# Refining a minibinder against Cmr5

The target is the CRISPR type III-B/RAMP module-associated protein Cmr5, from the TACK group.

Target sequence: MKSEIILDDRKIGKIAFELLSKVKRGVEGRRELNKGIRARCRGMYSFFYYSGSLPTLAFIYSKAGEDLIKTTLTRMKEEEFIPPIVKDEDLSYAIYGSLICCFLNEIGVNTDGSLKSIIDVFGEPKDEGTYILDYQILRFAKWIRKFGESLFTGG

Starting binder: NEEDEEDDEELIEAAIRILERAVEDTGSPLAEILLDIAKEGKENGLSAAEIEELVLAAWEEAHEEQQ

A model of the two together, with the target as the first chain:
């Protein structure tokens, strides 16, 4: 693992804010979707905290589906986020899964959003670096919870 | 404030739990060193950010000397 992928907390928070702000702009006016995104931001932190990265991501993939997460991730990498046209609940989970994948890419853990790429990263821990990664994701999820509550107020 | 202190304690406990799992799963001497740093930091009243800095610095130092 490169030294640059071990980010200080301030940089993690900046990534979370920039990604969520982009998402918010793309879903402005989508009332139920905004509520769903806020709910995921608030609730998924506990999953990461108690269950770790792999079980939490497996759950997210089961709710959104791999194809929607991959599509959403591609959209999230664009300058403007244009949400896929699907059910709001499924999309809220796909947005959350894509946020995690974007964070992974930011810290040098390449993923295309496929379930295989997630299992390759987390499915068989290779050394203590995998566990440091779990902690970095937890910090990101905590920032996402904080910014999700402030940016997605139900509108 | 009280919520910030609870968040700090949460993160420190998570770090320790994760490192305990790393030691158990890998048996790595480096993982044991990282765990000891986190536990000592908690005992000495360091913040989560301070513990993170110390753990990451030790991890980076160990990997800078590898081939």
């Amino acid at each position: 693992m490169k030294s640059e992928i071990i980010l200080d907390d301030r940089k993690i928070g900046k990534i979370a804010f920039e990604l969520l702000s982009k998402v918010k702009r793309g879903v402005e006016g989508r009332r139920e979707l905004n509520k769903g995104i806020r709910a995921r931001c608030r609730g998924m932190y506990s999953f990461f905290y108690y269950s770790g990265s792999l079980p939490t991501l497996a759950f997210i993939y089961s709710k959104a589906g791999e194809d929607l997460i991959k599509t959403t991730l591609t959209r999230m990498k664009e300058e403007e986020f244009i949400p896929p046209i699907v059910k709001d609940e499924d999309l809220s989970y796909a947005i959350y899964g894509s946020l995690i994948c974007c964070f992974l890419n930011e810290i040098g853990v390449n993923t295309d959003g496929s379930l295989k790429s997630i299992i390759d990263v987390f499915g068989e821990p290779k050394d203590e670096g995998t566990y440091i990664l779990d902690y970095q994701i937890l910090r990101f999820a905590k920032w996402i919870r904080k910014f999700g509550e402030s940016l997605f107020t139900g509108g | 404030n009280e919520e910030d202190e609870e968040d700090d304690e949460e993160l420190i406990e998570a770090a320790i739990r994760i490192l305990e799992r790393a030691v158990e799963d890998t048996g790595s001497p480096l993982a044991e060193i990282l765990l000891d740093i986190a536990k000592e930091g908690k005992e000495n009243g360091l913040s989560a950010a301070e513990i993170e800095e110390l753990v990451l610095a030790a991890w980076e130092e160990a990997h800078e000397e590898q081939q």

All structures and binding changes described here are computed predictions, not experimental observations.

## Round 1: L11M

Binder L11, in helix 1, rests against target R139 and K142. Relative to the starting design, L11M is predicted to bind better, and it becomes the current lead. Methionine also reaches target Y135 and L138, so its flexibility may help it fill this patch, although binder D7 and E10 lose salt bridges to target K142.

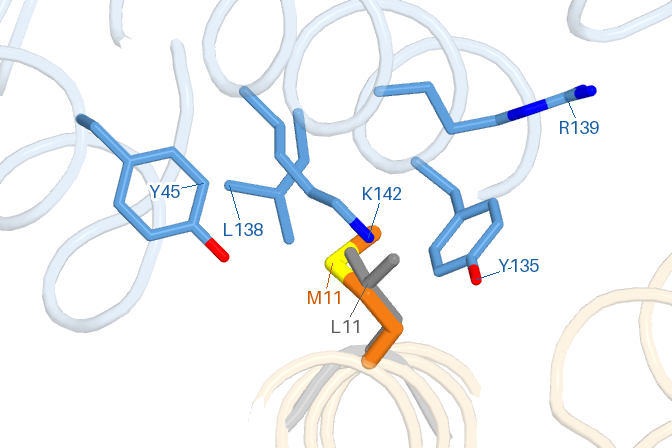
L11M near target Y135, L138, R139 and K142, with the old side chain gray, the new one orange and target residues blue. Throughout, dashed lines are the polar contacts of just the one model drawn; the text goes by what most predictions agree on, which may be fewer bonds.

## Round 2: R17E

Binder R17, in helix 1, lies against target Y49 and hydrogen-bonds to its backbone. The R17E mutant is expected to bind less avidly than the current lead and is dropped. Glutamate only grazes Y49, probably because it is shorter and cannot donate that hydrogen bond.

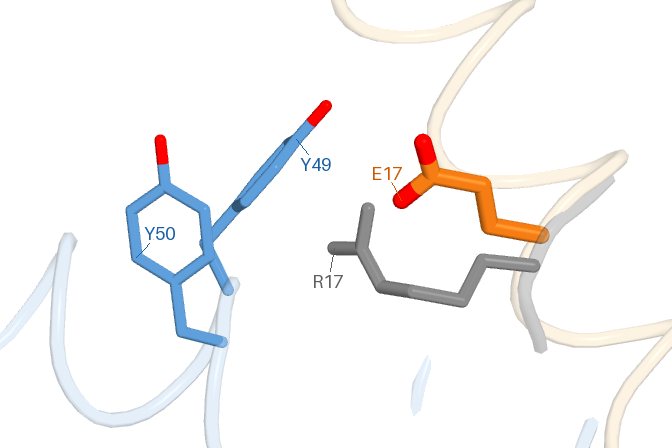
R17E beside target Y49 and Y50.

## Round 3: A15L

Binder A15, in helix 1, touches target Y135. Owing to A15L, the complex is predicted to strengthen, and the substitution is kept. Leucine meets the same tyrosine, plausibly covering more of its ring.

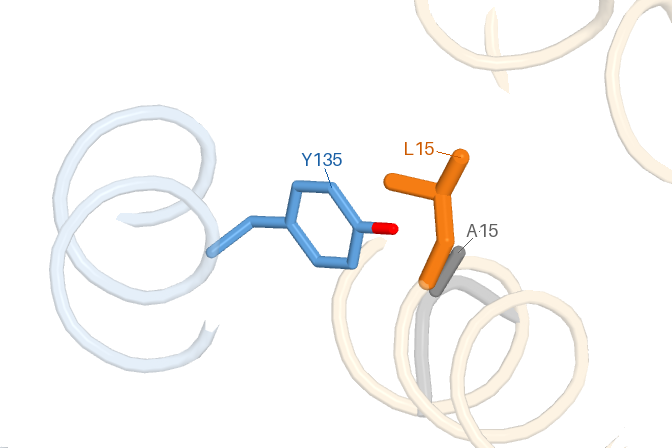
A15L beside target Y135.

## Round 4: L56N

Binder L56, in helix 3, contacts target I6 and I132. Now, when it comes to L56N, predicted binding gets better, giving a new lead. Asparagine touches target E4 and hydrogen-bonds to the backbone of I5 and I6. Its amide seems to secure the target's N-terminal loop in a way leucine cannot.

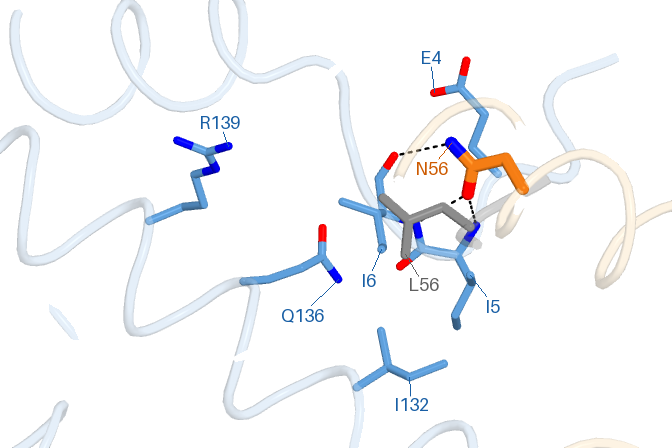
L56N near target E4, I5, I6 and I132.

## Round 5: L34R

Binder L34, in helix 2, only brushes target I132. Bearing L34R, the binder is expected to bind far less strongly, so leucine stays. Arginine contacts I132 and bonds to the target's E4 backbone, but binder N56 loses its bond to target I5. The charged group may disturb the neighboring loop contacts.

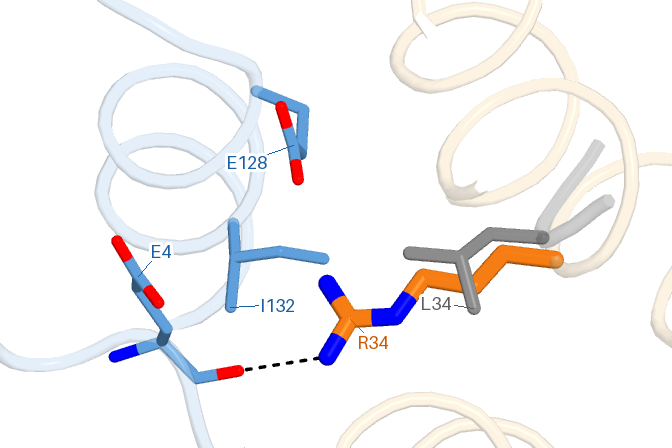
L34R near target E4, E128 and I132.

## Round 6: A22D/I33T/D36N/H63Q

Binder A22, in helix 1, touches target Y131, while the other positions make no lasting target contact. Relative to the current lead, this combination is predicted to bind worse and is discarded. D22 still meets Y131, but binder S28 loses its hydrogen bond to target E128. Aspartate may be unwelcome near that acidic patch, though its effect is not isolated.

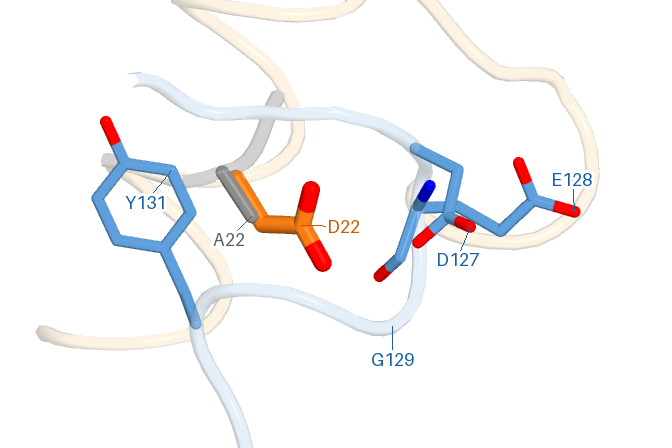
A22D near target D127, E128 and Y131.

## Round 7: D25E

Binder D25, in helix 1, both touches and hydrogen-bonds to target Y131. The D25E mutant is expected to bind about as well as the current lead, which stands. Glutamate keeps both interactions, suggesting that either length serves.

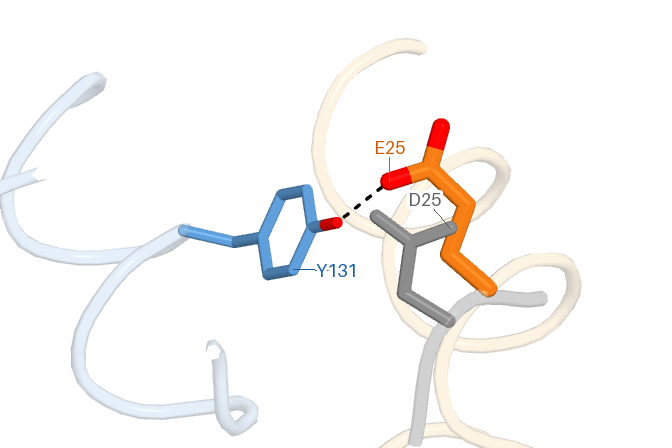
D25E beside target Y131.

## Round 8: A14E

Binder A14, in helix 1, sits against target Y49. Owing to A14E, the modelled complex weakens greatly, and alanine is retained. Glutamate gains a hydrogen bond to target Y45 and a salt bridge to R139, but leaves Y49, and binder E10 loses its backbone hydrogen bond with that tyrosine. The site probably has little room for a large, charged group.

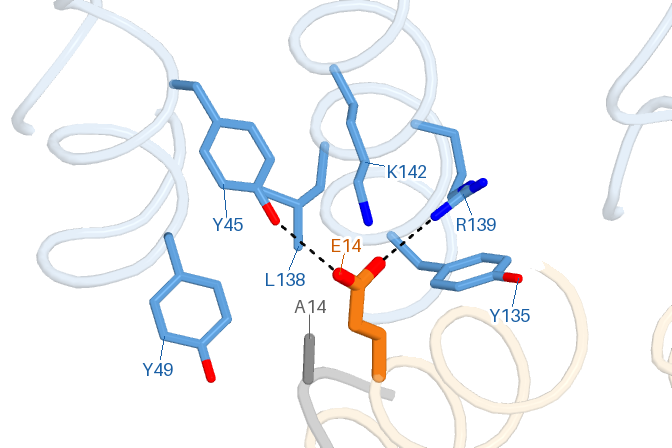
A14E among target Y45, Y49, Y135 and R139.

## Round 9: L19K

Binder L19, in helix 1, leans on target I132. With L19K, predicted binding gets much worse, and the lead is unchanged. Lysine scarcely reaches I132, while binder E52 and V55 lose contact with target I6. A charge in this hydrophobic spot may unsettle the packing between helices.

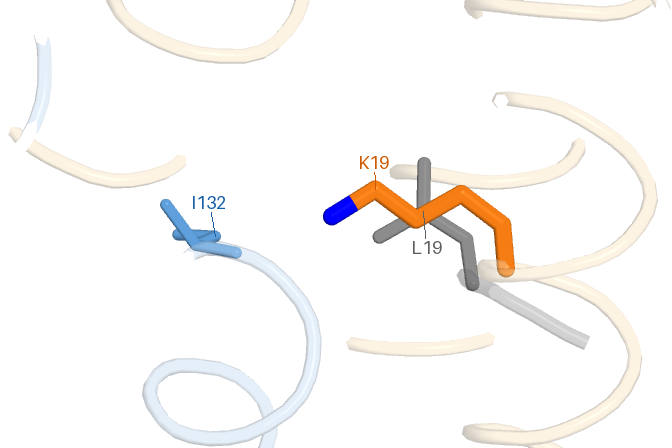
L19K beside target I132.

## Round 10: E13W

Binder E13, in helix 1, only skims target Y49. Bearing E13W, the binder is predicted to bind with roughly unchanged strength, so the substitution is not adopted. Tryptophan is equally peripheral, and its bulk apparently finds nothing to grip.

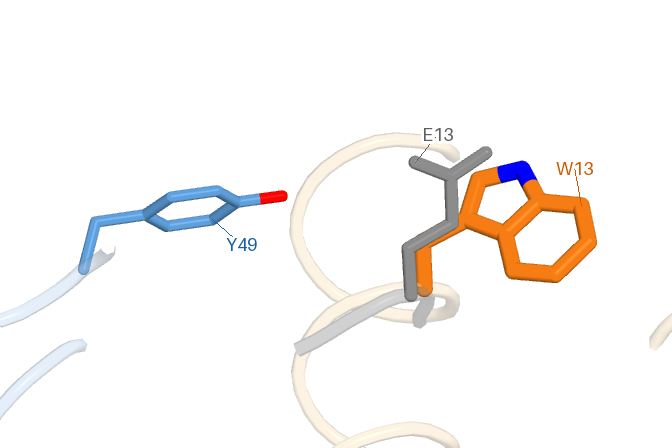
E13W beside target Y49.

## Round 11: M11L

Binder M11 contacts target Y135, L138, R139 and K142. Relative to the current lead, reverting to leucine leaves predicted binding about the same, and methionine stays. Leucine now also reaches Y135 and L138, though not R139 or K142. Methionine's earlier advantage may therefore depend on the surrounding residues.

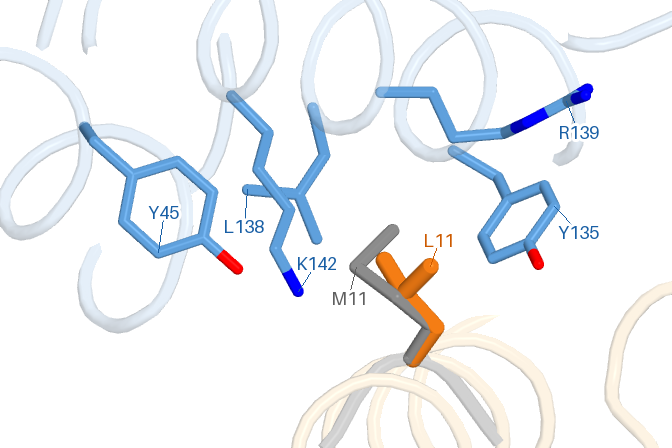
M11L near target Y135, L138, R139 and K142.

## Round 12: D7E/V55I

Binder D7, in helix 1, forms salt bridges with target K142 and K146, and binder V55, in helix 3, touches target I6. The D7E/V55I mutant is expected to bind more avidly, and it takes the lead. E7 lies against K142 but pairs only with K146, while I55 still meets I6. The larger side chains may fit better, but the contacts do not show which matters.

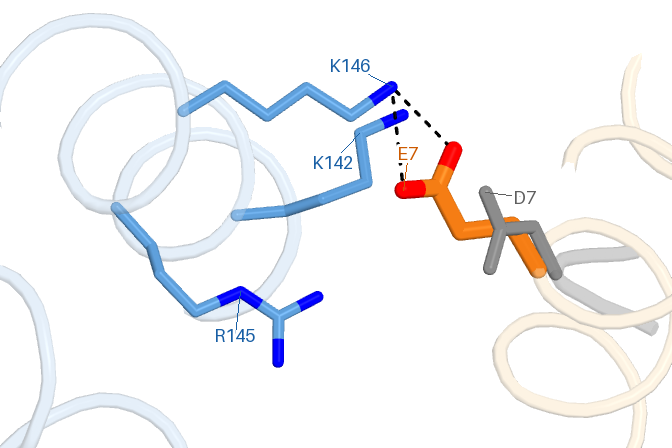
D7E near target K142, R145 and K146.

## Round 13: L15G/R17I/A22I/I55L

Binder L15, R17, A22 and I55 contact target Y135, Y49, Y131 and I6, respectively. Owing to these substitutions, the complex is expected to weaken sharply, and they are rejected. No reliable binding arrangement emerges. Glycine may loosen helix 1, and isoleucine cannot make R17's hydrogen bond, but the causes cannot be separated.

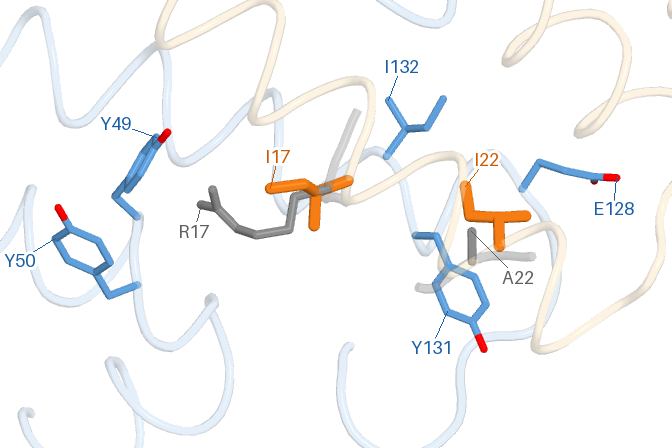
A22I and R17I near target Y49, Y50, E128, Y131 and I132.

## Round 14: I55T/N56L

Binder I55 touches target I6, and binder N56 bonds to the target backbone at I5 and I6. For I55T/N56L, predicted binding gets worse, so neither is kept. T55 has no stable contact, and L56 returns to target I6 and I132 without the hydrogen bonds. Both losses could contribute.

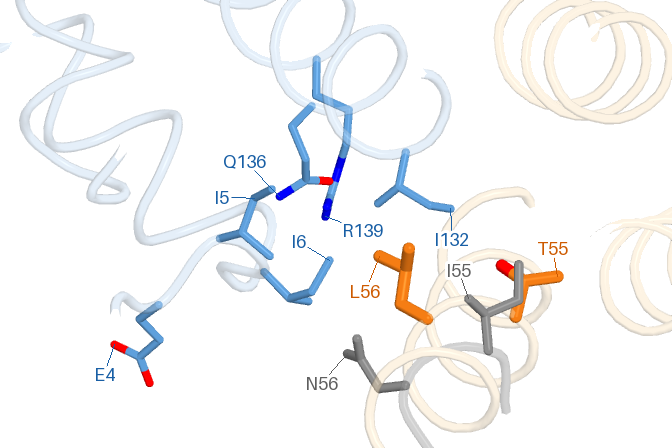
N56L and I55T near target E4, I5, I6 and I132.

## Round 15: N56W

Besides its backbone bonds, binder N56 touches target E4 and I6. Bearing N56W, the binder is predicted to bind less strongly, and asparagine remains. Tryptophan spreads across target I6, I132, Y135 and Q136 but forfeits those bonds, and binder E52 and I55 lose contact with I6. Polar pairing appears to matter more here than bulk.

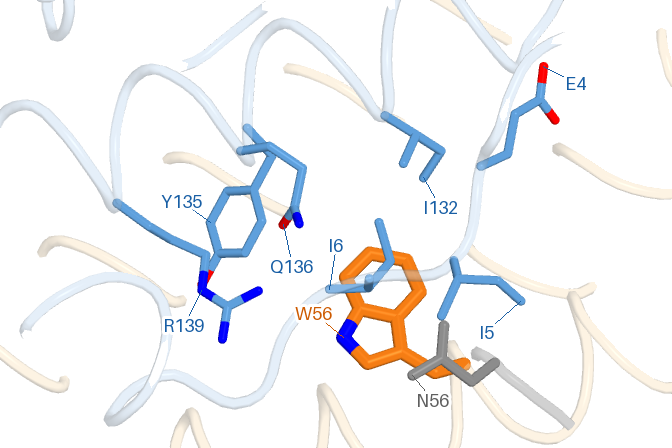
N56W near target I5, I6, I132, Y135 and Q136.

## Round 16: A48V/H63Q

In the binder's helix 3, A48 grazes target Y135 and H63 has no regular target partner. Relative to the current lead, A48V/H63Q is predicted to bind worse and is set aside. V48 brushes target Y135 and R139, and Q63 brushes S3. These faint contacts do not explain the decline.

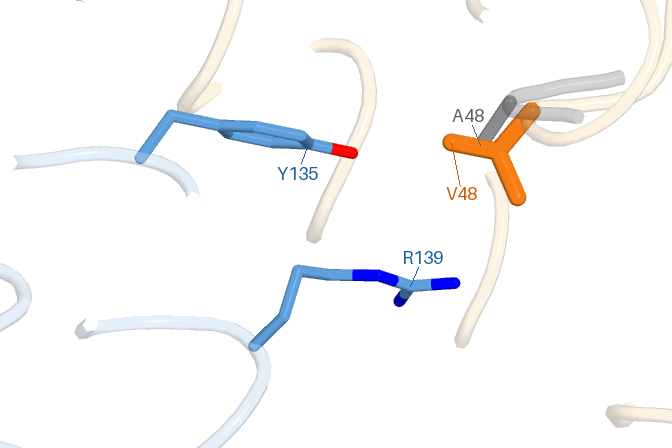
A48V near target Y135 and R139.

## Round 17: E10D/E60P/H63R/Q67Y

Binder E10, in helix 1, hydrogen-bonds to target Y45 and engages Y49. Binder E60 grazes target K2 and S3, while H63 and Q67 make no lasting contact. This mutant is expected to bind less avidly than the current lead and is not pursued. D10 keeps Y49 but loses Y45, and P60 touches S3. The shorter acid or a proline straining helix 3 could be responsible.

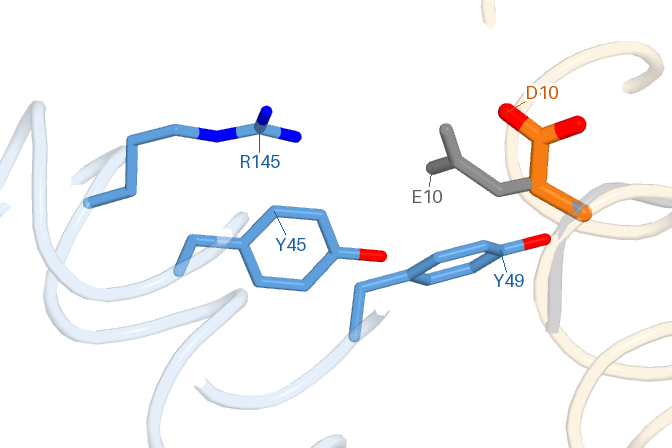
E10D near target Y45, Y49 and R145.

## Round 18: E9R/E13D/L34F/S47P

Binder E13 and L34 lightly touch target Y49 and I132, respectively, while binder E9 and S47 have no stable target contact. Owing to this combination, the complex is predicted to strengthen, and all four substitutions are carried forward. F34 settles against target E128 as binder W59 leaves it, and the other three remain peripheral. The ring may improve packing, but it cannot be credited alone.

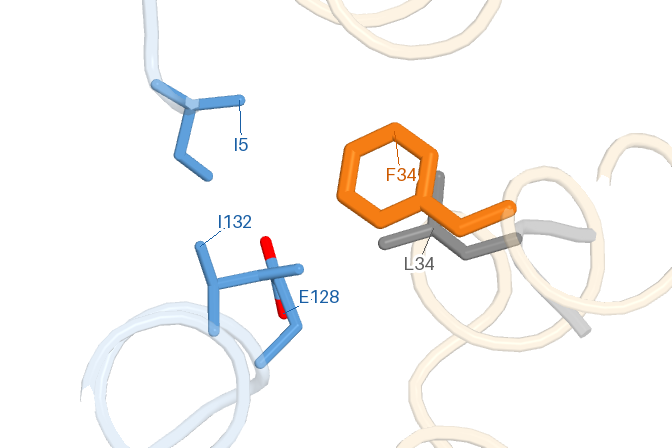
L34F near target I5, E128 and I132.

## Round 19: E10K/R17I/E52K/E60D

Binder E10 and R17 hold target Y49, and E10 also bonds to Y45. Binder E52, in helix 3, hydrogen-bonds to target Y135 and pairs with R139, whereas E60 has no steady partner. With these substitutions, predicted binding gets far worse, and the lead stands. The variant has no dependable placement on the target. Lysines facing a basic surface and the loss of R17 are plausible causes, none tested alone here.

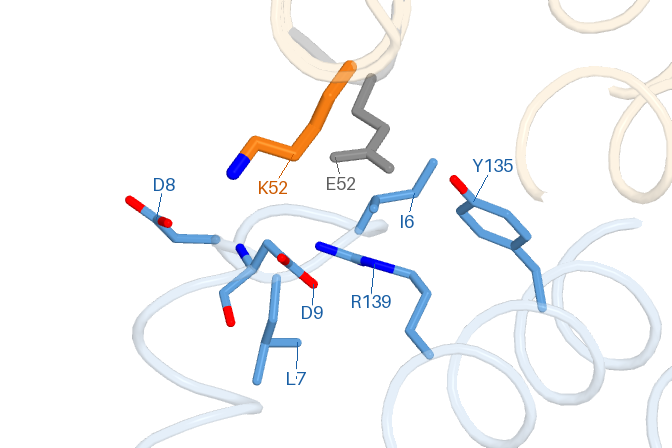
E52K, laid onto the current lead's pose, near target I6, D9, Y135 and R139.

## The final design

The best design comes from round 18 and carries D7E/E9R/L11M/E13D/A15L/L34F/S47P/V55I/L56N. It is predicted to bind far better than the starting design, with a confidently modelled interface.

Final binder: NEEDEEEDREMIDALIRILERAVEDTGSPLAEIFLDIAKEGKENGLPAAEIEELINAAWEEAHEEQQ

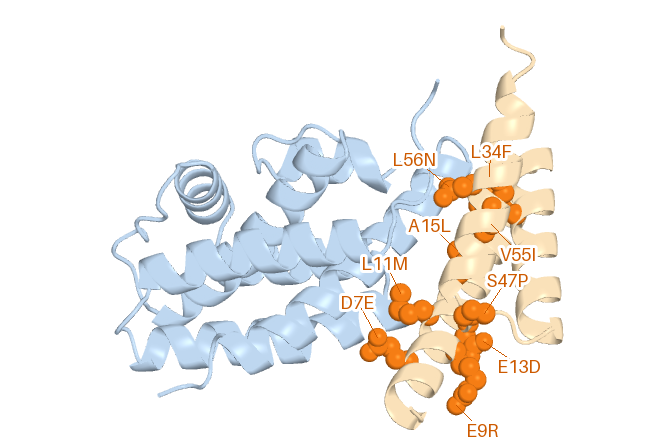
The final complex, with the target pale blue, the binder pale orange and side chains that differ from the start as orange spheres.

## What this target wants from a binder

Along binder helix 1, the predictions favor hydrophobic side chains at 11, 15 and 18 around target Y135, and at 19 against I132. They favor a small residue at 14 and arginine at 17, both against target Y49. Acids suit binder 7 near target K146, 10 near Y45 and 25 near Y131.

In helix 2, the best design places phenylalanine at 34 against target E128. In helix 3, the clearest preference is asparagine at 56, bonding to the target's N-terminal backbone. Beside it, binder I55 and W59 contact the same loop, and E52 links target Y135 and R139.

The predictions disfavor glutamate at binder 14 or 17, lysine at 19, arginine at 34 and large hydrophobic residues at 56. Evidence against helix-breaking residues and charge reversals at 10 and 52 is weaker, since those came in combinations. New contacts tend not to pay when they displace existing backbone hydrogen bonds.